Designing a minibinder against a Bacteroidota acyl-CoA thioesterase

This site on a Bacteroidota acyl-CoA thioesterase poses a problem of mixed chemistry. A helix and neighbouring strands present greasy side chains, interspersed with charged residues and backbone groups that can form hydrogen bonds. Covering the greasy parts displaces water, which is generally favourable, but any polar group covered along the way needs a new partner. A binder has to manage both while matching the shape of the surface.

The target sequence, possibly one domain of the full protein, is: MDSITTQTRVIFPCDLNNHETLFGGKALMWMDEVAYITVLRYLNHNAVTIAVNKLNYANPVKAGDIIEISGIVTNVGSVKITVHVEIQREEMETGGKSKAIEADFVFAPIDENHKPVRVPAEKI

The starting minibinder, 79 residues long, is: SAANMTAEELAAELRRLIAELREKAGDSAEGVIQIGEAAVDQLERTGDLSPAMRERLLLQFEFYLDVVEQANADDDDFQ

All the effects described here come from assessing the interface in computer-predicted structures, and neither structures nor outcomes are measured. Each trial is built on and compared with the parent sequence, meaning the best design up to that point. Mutations are always in the binder.

Trial 1. When you put A38I into the binder, predicted affinity falls. A38, on the binder's second helix, rests against G25 and M29 of the target helix. With isoleucine there, the binder can no longer be placed reliably. A methyl group facing a glycine lets two helices approach closely, so a branched side chain probably lacks room. The parent sequence stays.

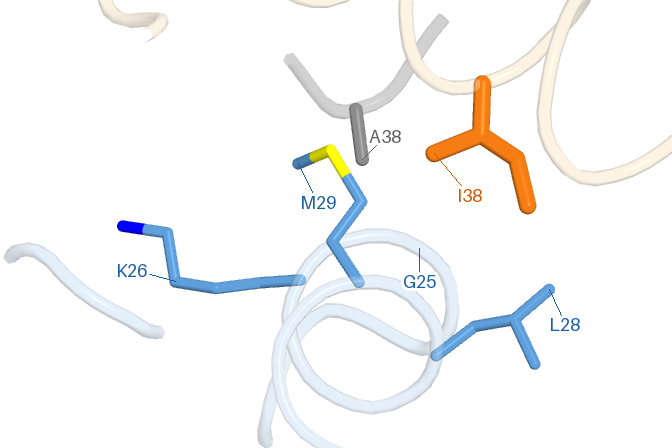
A38I is shown near target G25, K26, L28 and M29, with the old side chain in gray, the new one in orange and target residues in blue. Here and below, any dashes link polar atoms that lie close in one sampled model; the description keeps to bonds found in a majority of the models.

Trial 2. For A3D, predicted binding stays about level. Position 3 lies in a loop at the binder's N-terminus, and neither alanine nor aspartate makes a lasting contact with the target. Elsewhere, binder R45 is no longer close to the like-charged target K26, with no evident benefit. The mutation is not kept.

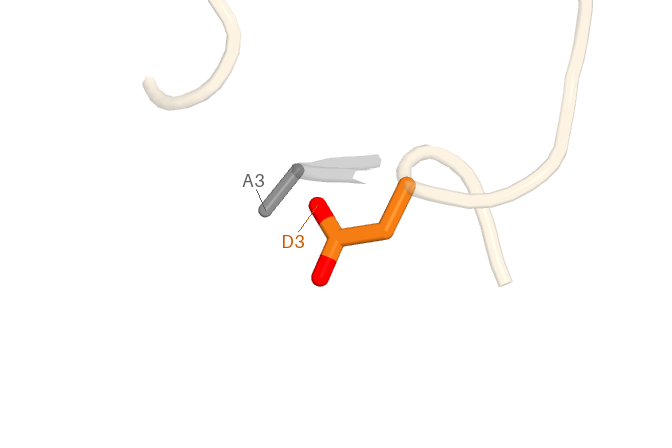
A3D is shown with no target residue near enough to draw.

Trial 3. The G31K, E69A variant shows essentially unchanged predicted binding. G31, on helix 2, only grazes target V52, whereas lysine lies against V52 and L55, presumably using its hydrocarbon stem. Position 69, on helix 4, stays clear of the target either way. The added contact brings no net gain in this pairing, and neither mutation is adopted.

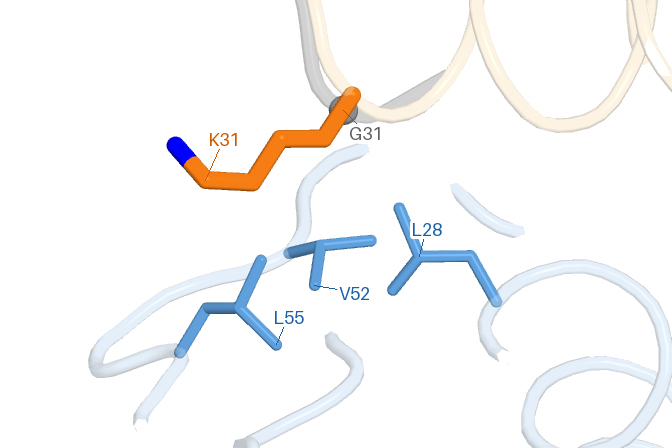
G31K is shown with target L28, V52 and L55.

Trial 4. When you put G31K and Y64H in together, predicted affinity rises. K31 again reaches target V52 and L55. On helix 4, Y64 hydrogen-bonds to the backbone of target I50; histidine bonds to the backbone of T49 instead, while still touching I50. Binder R56 gains a hydrogen bond to T49, and binder S50 and M53 engage target E33, although L59 and F63 give up some hydrophobic contact. Trial 3 hints that histidine matters, but neither mutation is tested alone here. The pair enters the parent sequence.

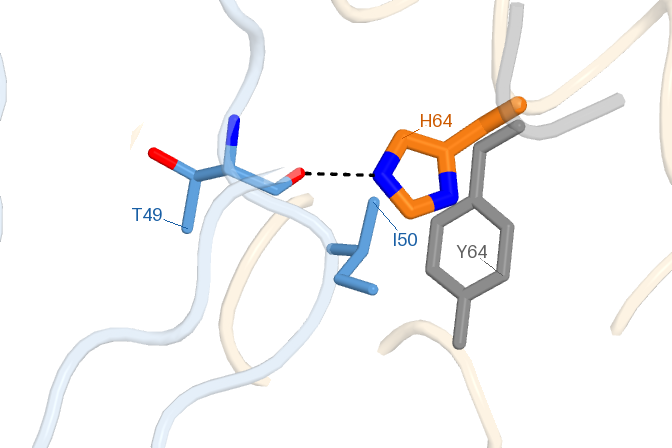
Y64H is shown with target T49 and I50.

Trial 5. For A39V, predicted binding moves sharply downward. A39, on helix 2, brushes target M29, and valine presses against it more fully. Binder F63 regains contact with target A108, while binder S50 loses its hydrogen bond to E33. These changes hardly explain so large a drop, though valine may crowd the meeting helices and is also a poorer helix former. A39 stays.

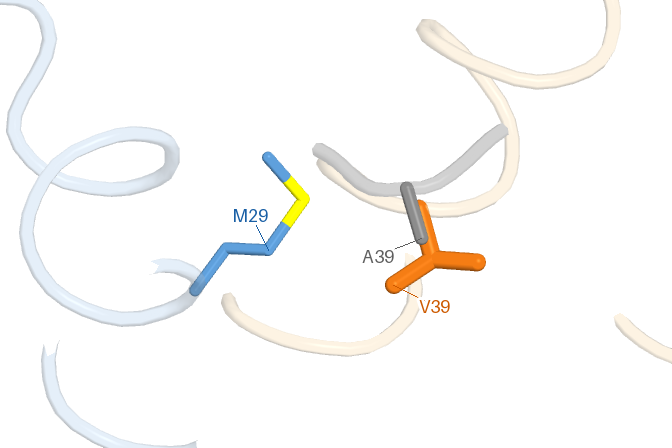
A39V is shown beside target M29.

Trial 6. The L59D variant shows better predicted binding. L59, on helix 3, lies against target H114. Aspartate preserves that contact and adds hydrogen bonds to H114 and N46. These target loop residues are polar, so a carboxylate plausibly suits them better than leucine, which cannot hydrogen-bond through its side chain. D59 joins the parent sequence.

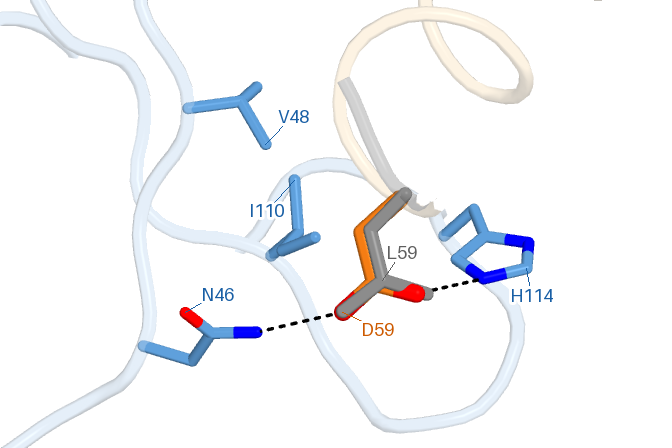
L59D is shown with target N46, V48, I110 and H114.

Trial 7. When you put L58K into helix 3, predicted affinity falls. Neither leucine nor lysine has a steady contact with the target, and the only interface change is a new hydrogen bond from binder E62 to target H114. The contacts do not explain the loss; leucine may help support the binder's own fold. L58 is retained.

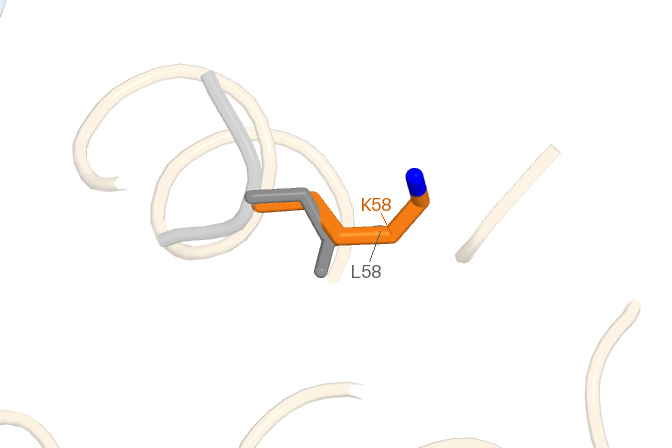
L58K is shown with no target residue close enough to appear.

Trial 8. For F63H with H64F, predicted binding heads steeply downward. In the parent sequence, F63 extends from a binder loop onto target V48, I50 and I110, and H64 hydrogen-bonds to the T49 backbone. The variant has no dependable bound position. The swap brings a polar ring to a greasy patch and removes a hydrogen-bonding side chain from the strand, and either could contribute. Both mutations are dropped.

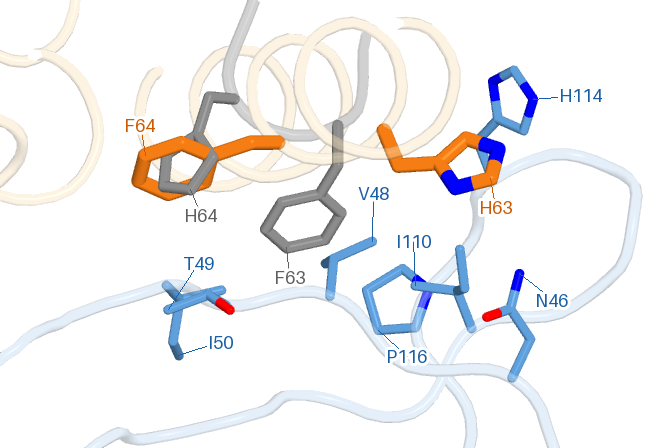
F63H and H64F are shown with target residues including V48, T49, I50 and I110.

Trial 9. The Q42V variant shows poorer predicted binding. Glutamine and valine at this helix 2 position both touch target M29, so the contacts offer no clear cause. Valine's lower helix propensity, or its bulk close to the backbone, may be responsible. Q42 stays.

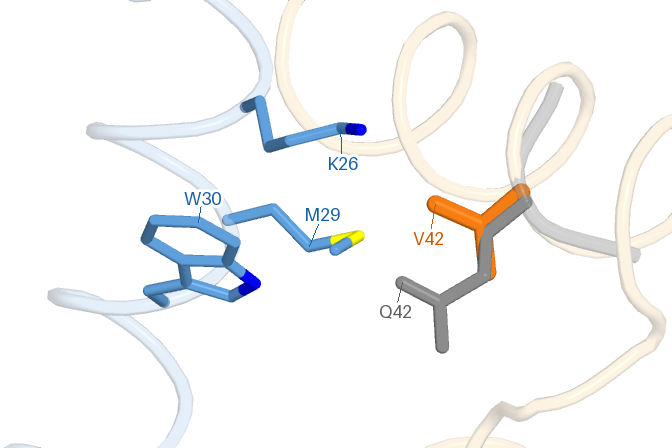
Q42V is shown with target K26, M29 and W30.

Trial 10. When you put I35W into the binder, predicted affinity falls a long way. I35 sits on helix 2, nestled against target L28, M29 and D32. With tryptophan, the modelled arrangement of the complex becomes uncertain. The rigid indole is probably too large for a space that isoleucine already fills, and the parent sequence keeps I35.

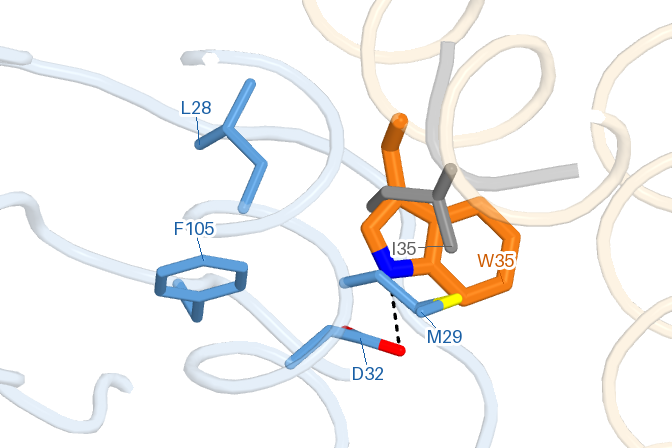
I35W is shown with target L28, M29, D32 and F105.

Trial 11. For R56E, the predicted change in binding is strongly downward. R56, on helix 3, forms a salt bridge with target D32, leans on Y36 and hydrogen-bonds to T49, linking the target's helix and strand. The glutamate variant cannot be positioned with confidence. Reversing the charge would replace attraction to D32 with repulsion, a likely reason for the loss. R56 stays.

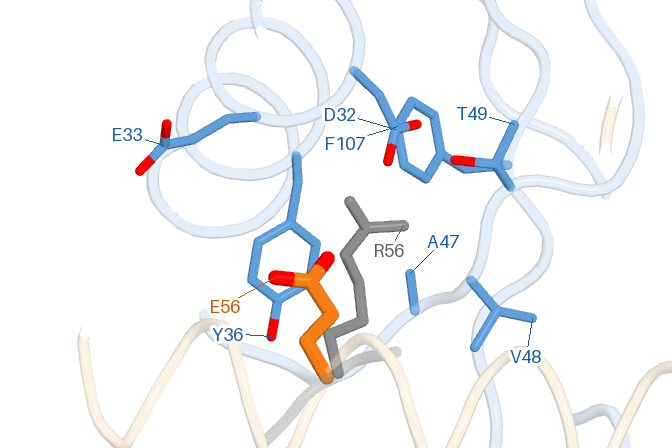
R56E, laid onto the parent sequence's pose, is shown with target residues including D32, E33, Y36 and T49.

Trial 12. The L49I, R56E variant shows much poorer predicted binding. Binder L49, in a loop, only skims target M29, while R56 holds the salt bridge to D32. Again no reliable complex emerges. R56E does this by itself, so we learn only that L49I does not rescue it. Neither is kept.

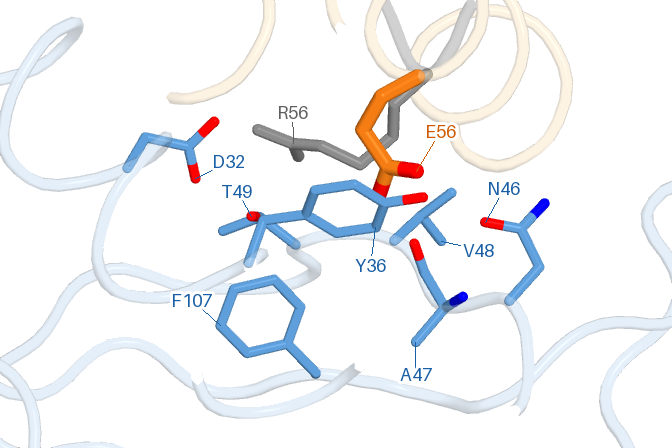
R56E from this double variant, overlaid on the parent sequence's pose, is shown with target residues including D32, Y36 and T49.

Trial 13. When you put F63I into the binder, predicted affinity drops sharply. Isoleucine keeps phenylalanine's contacts with target V48 and I110 but trades I50 for H114. Hydrogen bonds also disappear elsewhere: binder S50 to E33, R56 to T49 and D59 to N46. The branched side chain may seat the binder differently, disturbing its polar contacts despite being hydrophobic itself. The parent sequence is unchanged.

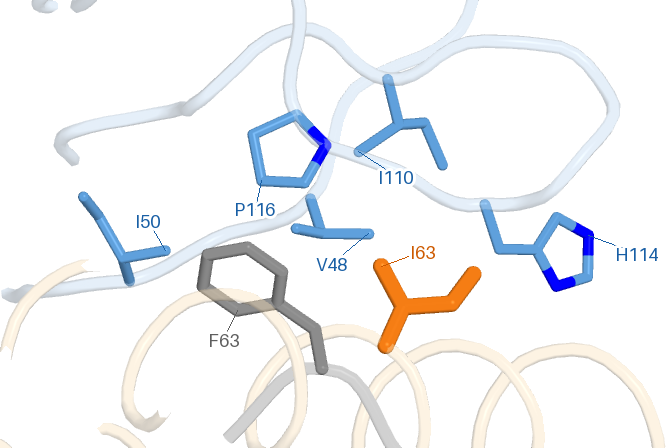
F63I is shown with target V48, I50, I110, H114 and P116.

Trial 14. For R56Y with H64S, predicted binding moves far downward. Y56 hydrogen-bonds to target D32 and T49 and touches Y36, V48 and F107, but cannot form arginine's salt bridge. S64 loses histidine's hold on T49 and I50. Binder Q60 also loses its hydrogen bonds to T49, and binder S50 its bond to E33. Tyrosine's extensive contacts seem not to make up for these losses, though the two mutations cannot be judged separately. Both are discarded.

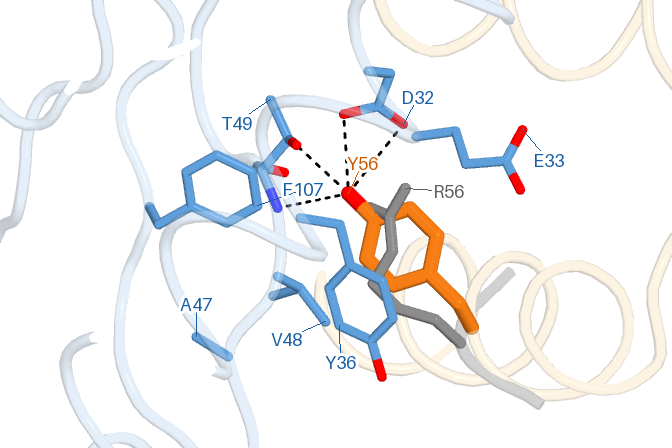
R56Y is shown with target residues including D32, Y36, V48, T49 and F107.

Trial 15. The A38L, A39T variant shows far poorer predicted binding. Both helix 2 alanines face target M29, and A38 also meets G25. Enlarging both leaves the binder's placement in doubt. The effect cannot be divided between them, but together with trials 1 and 5 it suggests little spare room here. The alanines remain.

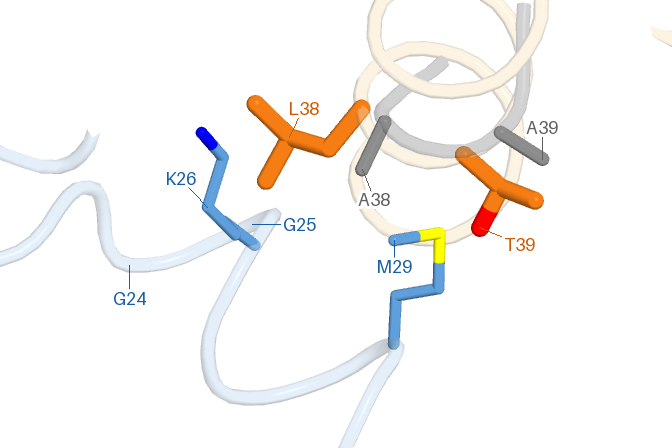
A38L and A39T, laid onto the parent sequence's pose, are shown with target G24, G25, K26 and M29.

Trial 16. When you put R45S into helix 2, predicted affinity holds about steady. R45 lies near target K26, another positive residue, whereas serine makes no persistent target contact. Removing an apparent repulsion achieves little, perhaps because water screens these flexible side chains. The mutation is not carried forward.

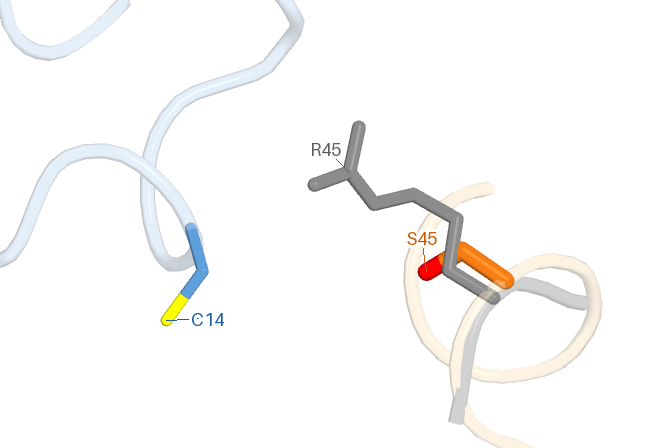
R45S is shown with target C14.

Trial 17. For R56M with Q60V, predicted binding turns sharply downward. On helix 3, R56 pairs with target D32, while Q60 touches V48 and hydrogen-bonds to both the backbone and side chain of T49. The variant has no trustworthy bound arrangement. Neither methionine nor valine can reproduce those polar interactions, which probably matters, but their shares of the loss are unknown. R56 and Q60 stay.

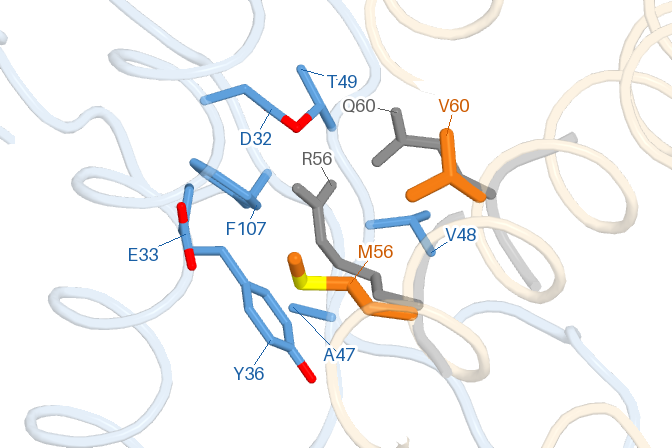
R56M and Q60V, overlaid on the parent sequence's pose, are shown with target residues including D32, Y36, V48 and T49.

Trial 18. The F63G variant shows better predicted binding. Glycine gives up phenylalanine's contacts with target V48, I50 and I110, and the binder shifts. On helix 4, V68 now meets target I50, Q70 lies against P116, and N72 hydrogen-bonds to K80. Binder S50 and M53 let go of E33, and D59 no longer presses against H114. Removing the side chain and freeing the backbone may let helix 4 settle onto the target, which the bulkier replacements at 63 presumably cannot allow. G63 enters the parent sequence.

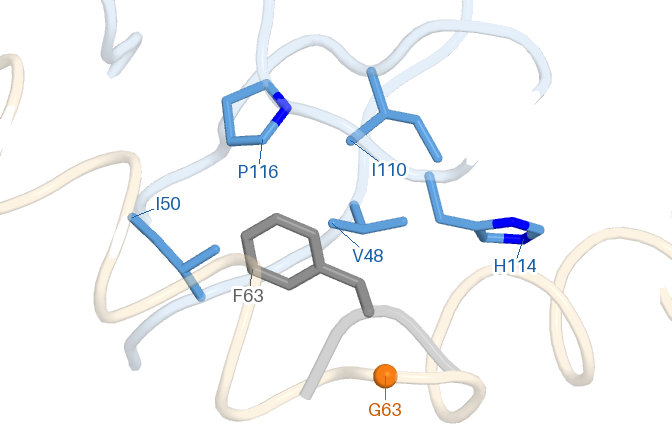
F63G is shown with target V48, I50, I110, H114 and P116.

Trial 19. When you put H64Y into the binder, restoring the starting residue, predicted affinity falls. H64 now only grazes target T49 and I50, whereas tyrosine lies against I50 and hydrogen-bonds to its backbone. Binder V32, Q60 and E62 also gain contacts, but V68 leaves target I50, N72 loses its bond to K80, and D75 leaves V79. The larger ring may win its local contact at the expense of the rest of helix 4. H64 stays.

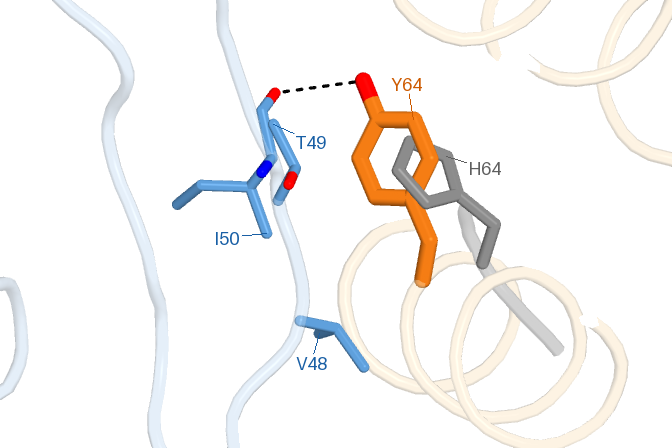
H64Y is shown with target V48, T49 and I50.

The best design overall comes from trial 18 and carries G31K, L59D, F63G and Y64H. It is predicted to bind far better than the starting design, and its interface is modelled with confidence.

Its sequence is: SAANMTAEELAAELRRLIAELREKAGDSAEKVIQIGEAAVDQLERTGDLSPAMRERLLDQFEGHLDVVEQANADDDDFQ

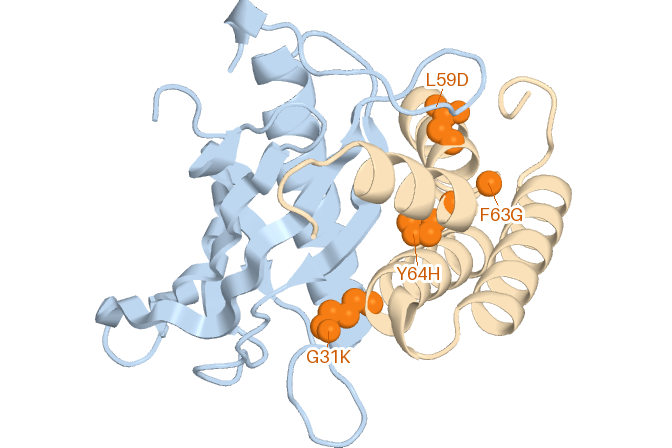
The whole final complex is shown with the target in pale blue, the binder in pale orange and the side chains that differ from the start as orange spheres.

Against the target helix, the predictions favor a close hydrophobic fit: binder I35 against L28 and M29, with small alanines at 38 and 39. Beside this patch they favor polar partners, namely arginine at 56 for target D32, aspartate at 59 for N46 and H114, and probably glutamine at 60 for T49. Binder K31 covers target V52 and L55, although its own benefit is unproven.

Further along, the predictions favor glycine at 63 and histidine over tyrosine at 64. In that arrangement, binder V68 covers target I50, Q70 meets P116, and N72, D74 and D75 engage the V79 and K80 loop, with a salt bridge from D75 to K80. They disfavor added bulk at 35, 38 and 39, valine at 42, lysine at 58, isoleucine at 63, and every tested variant that lacks the positive charge at 56.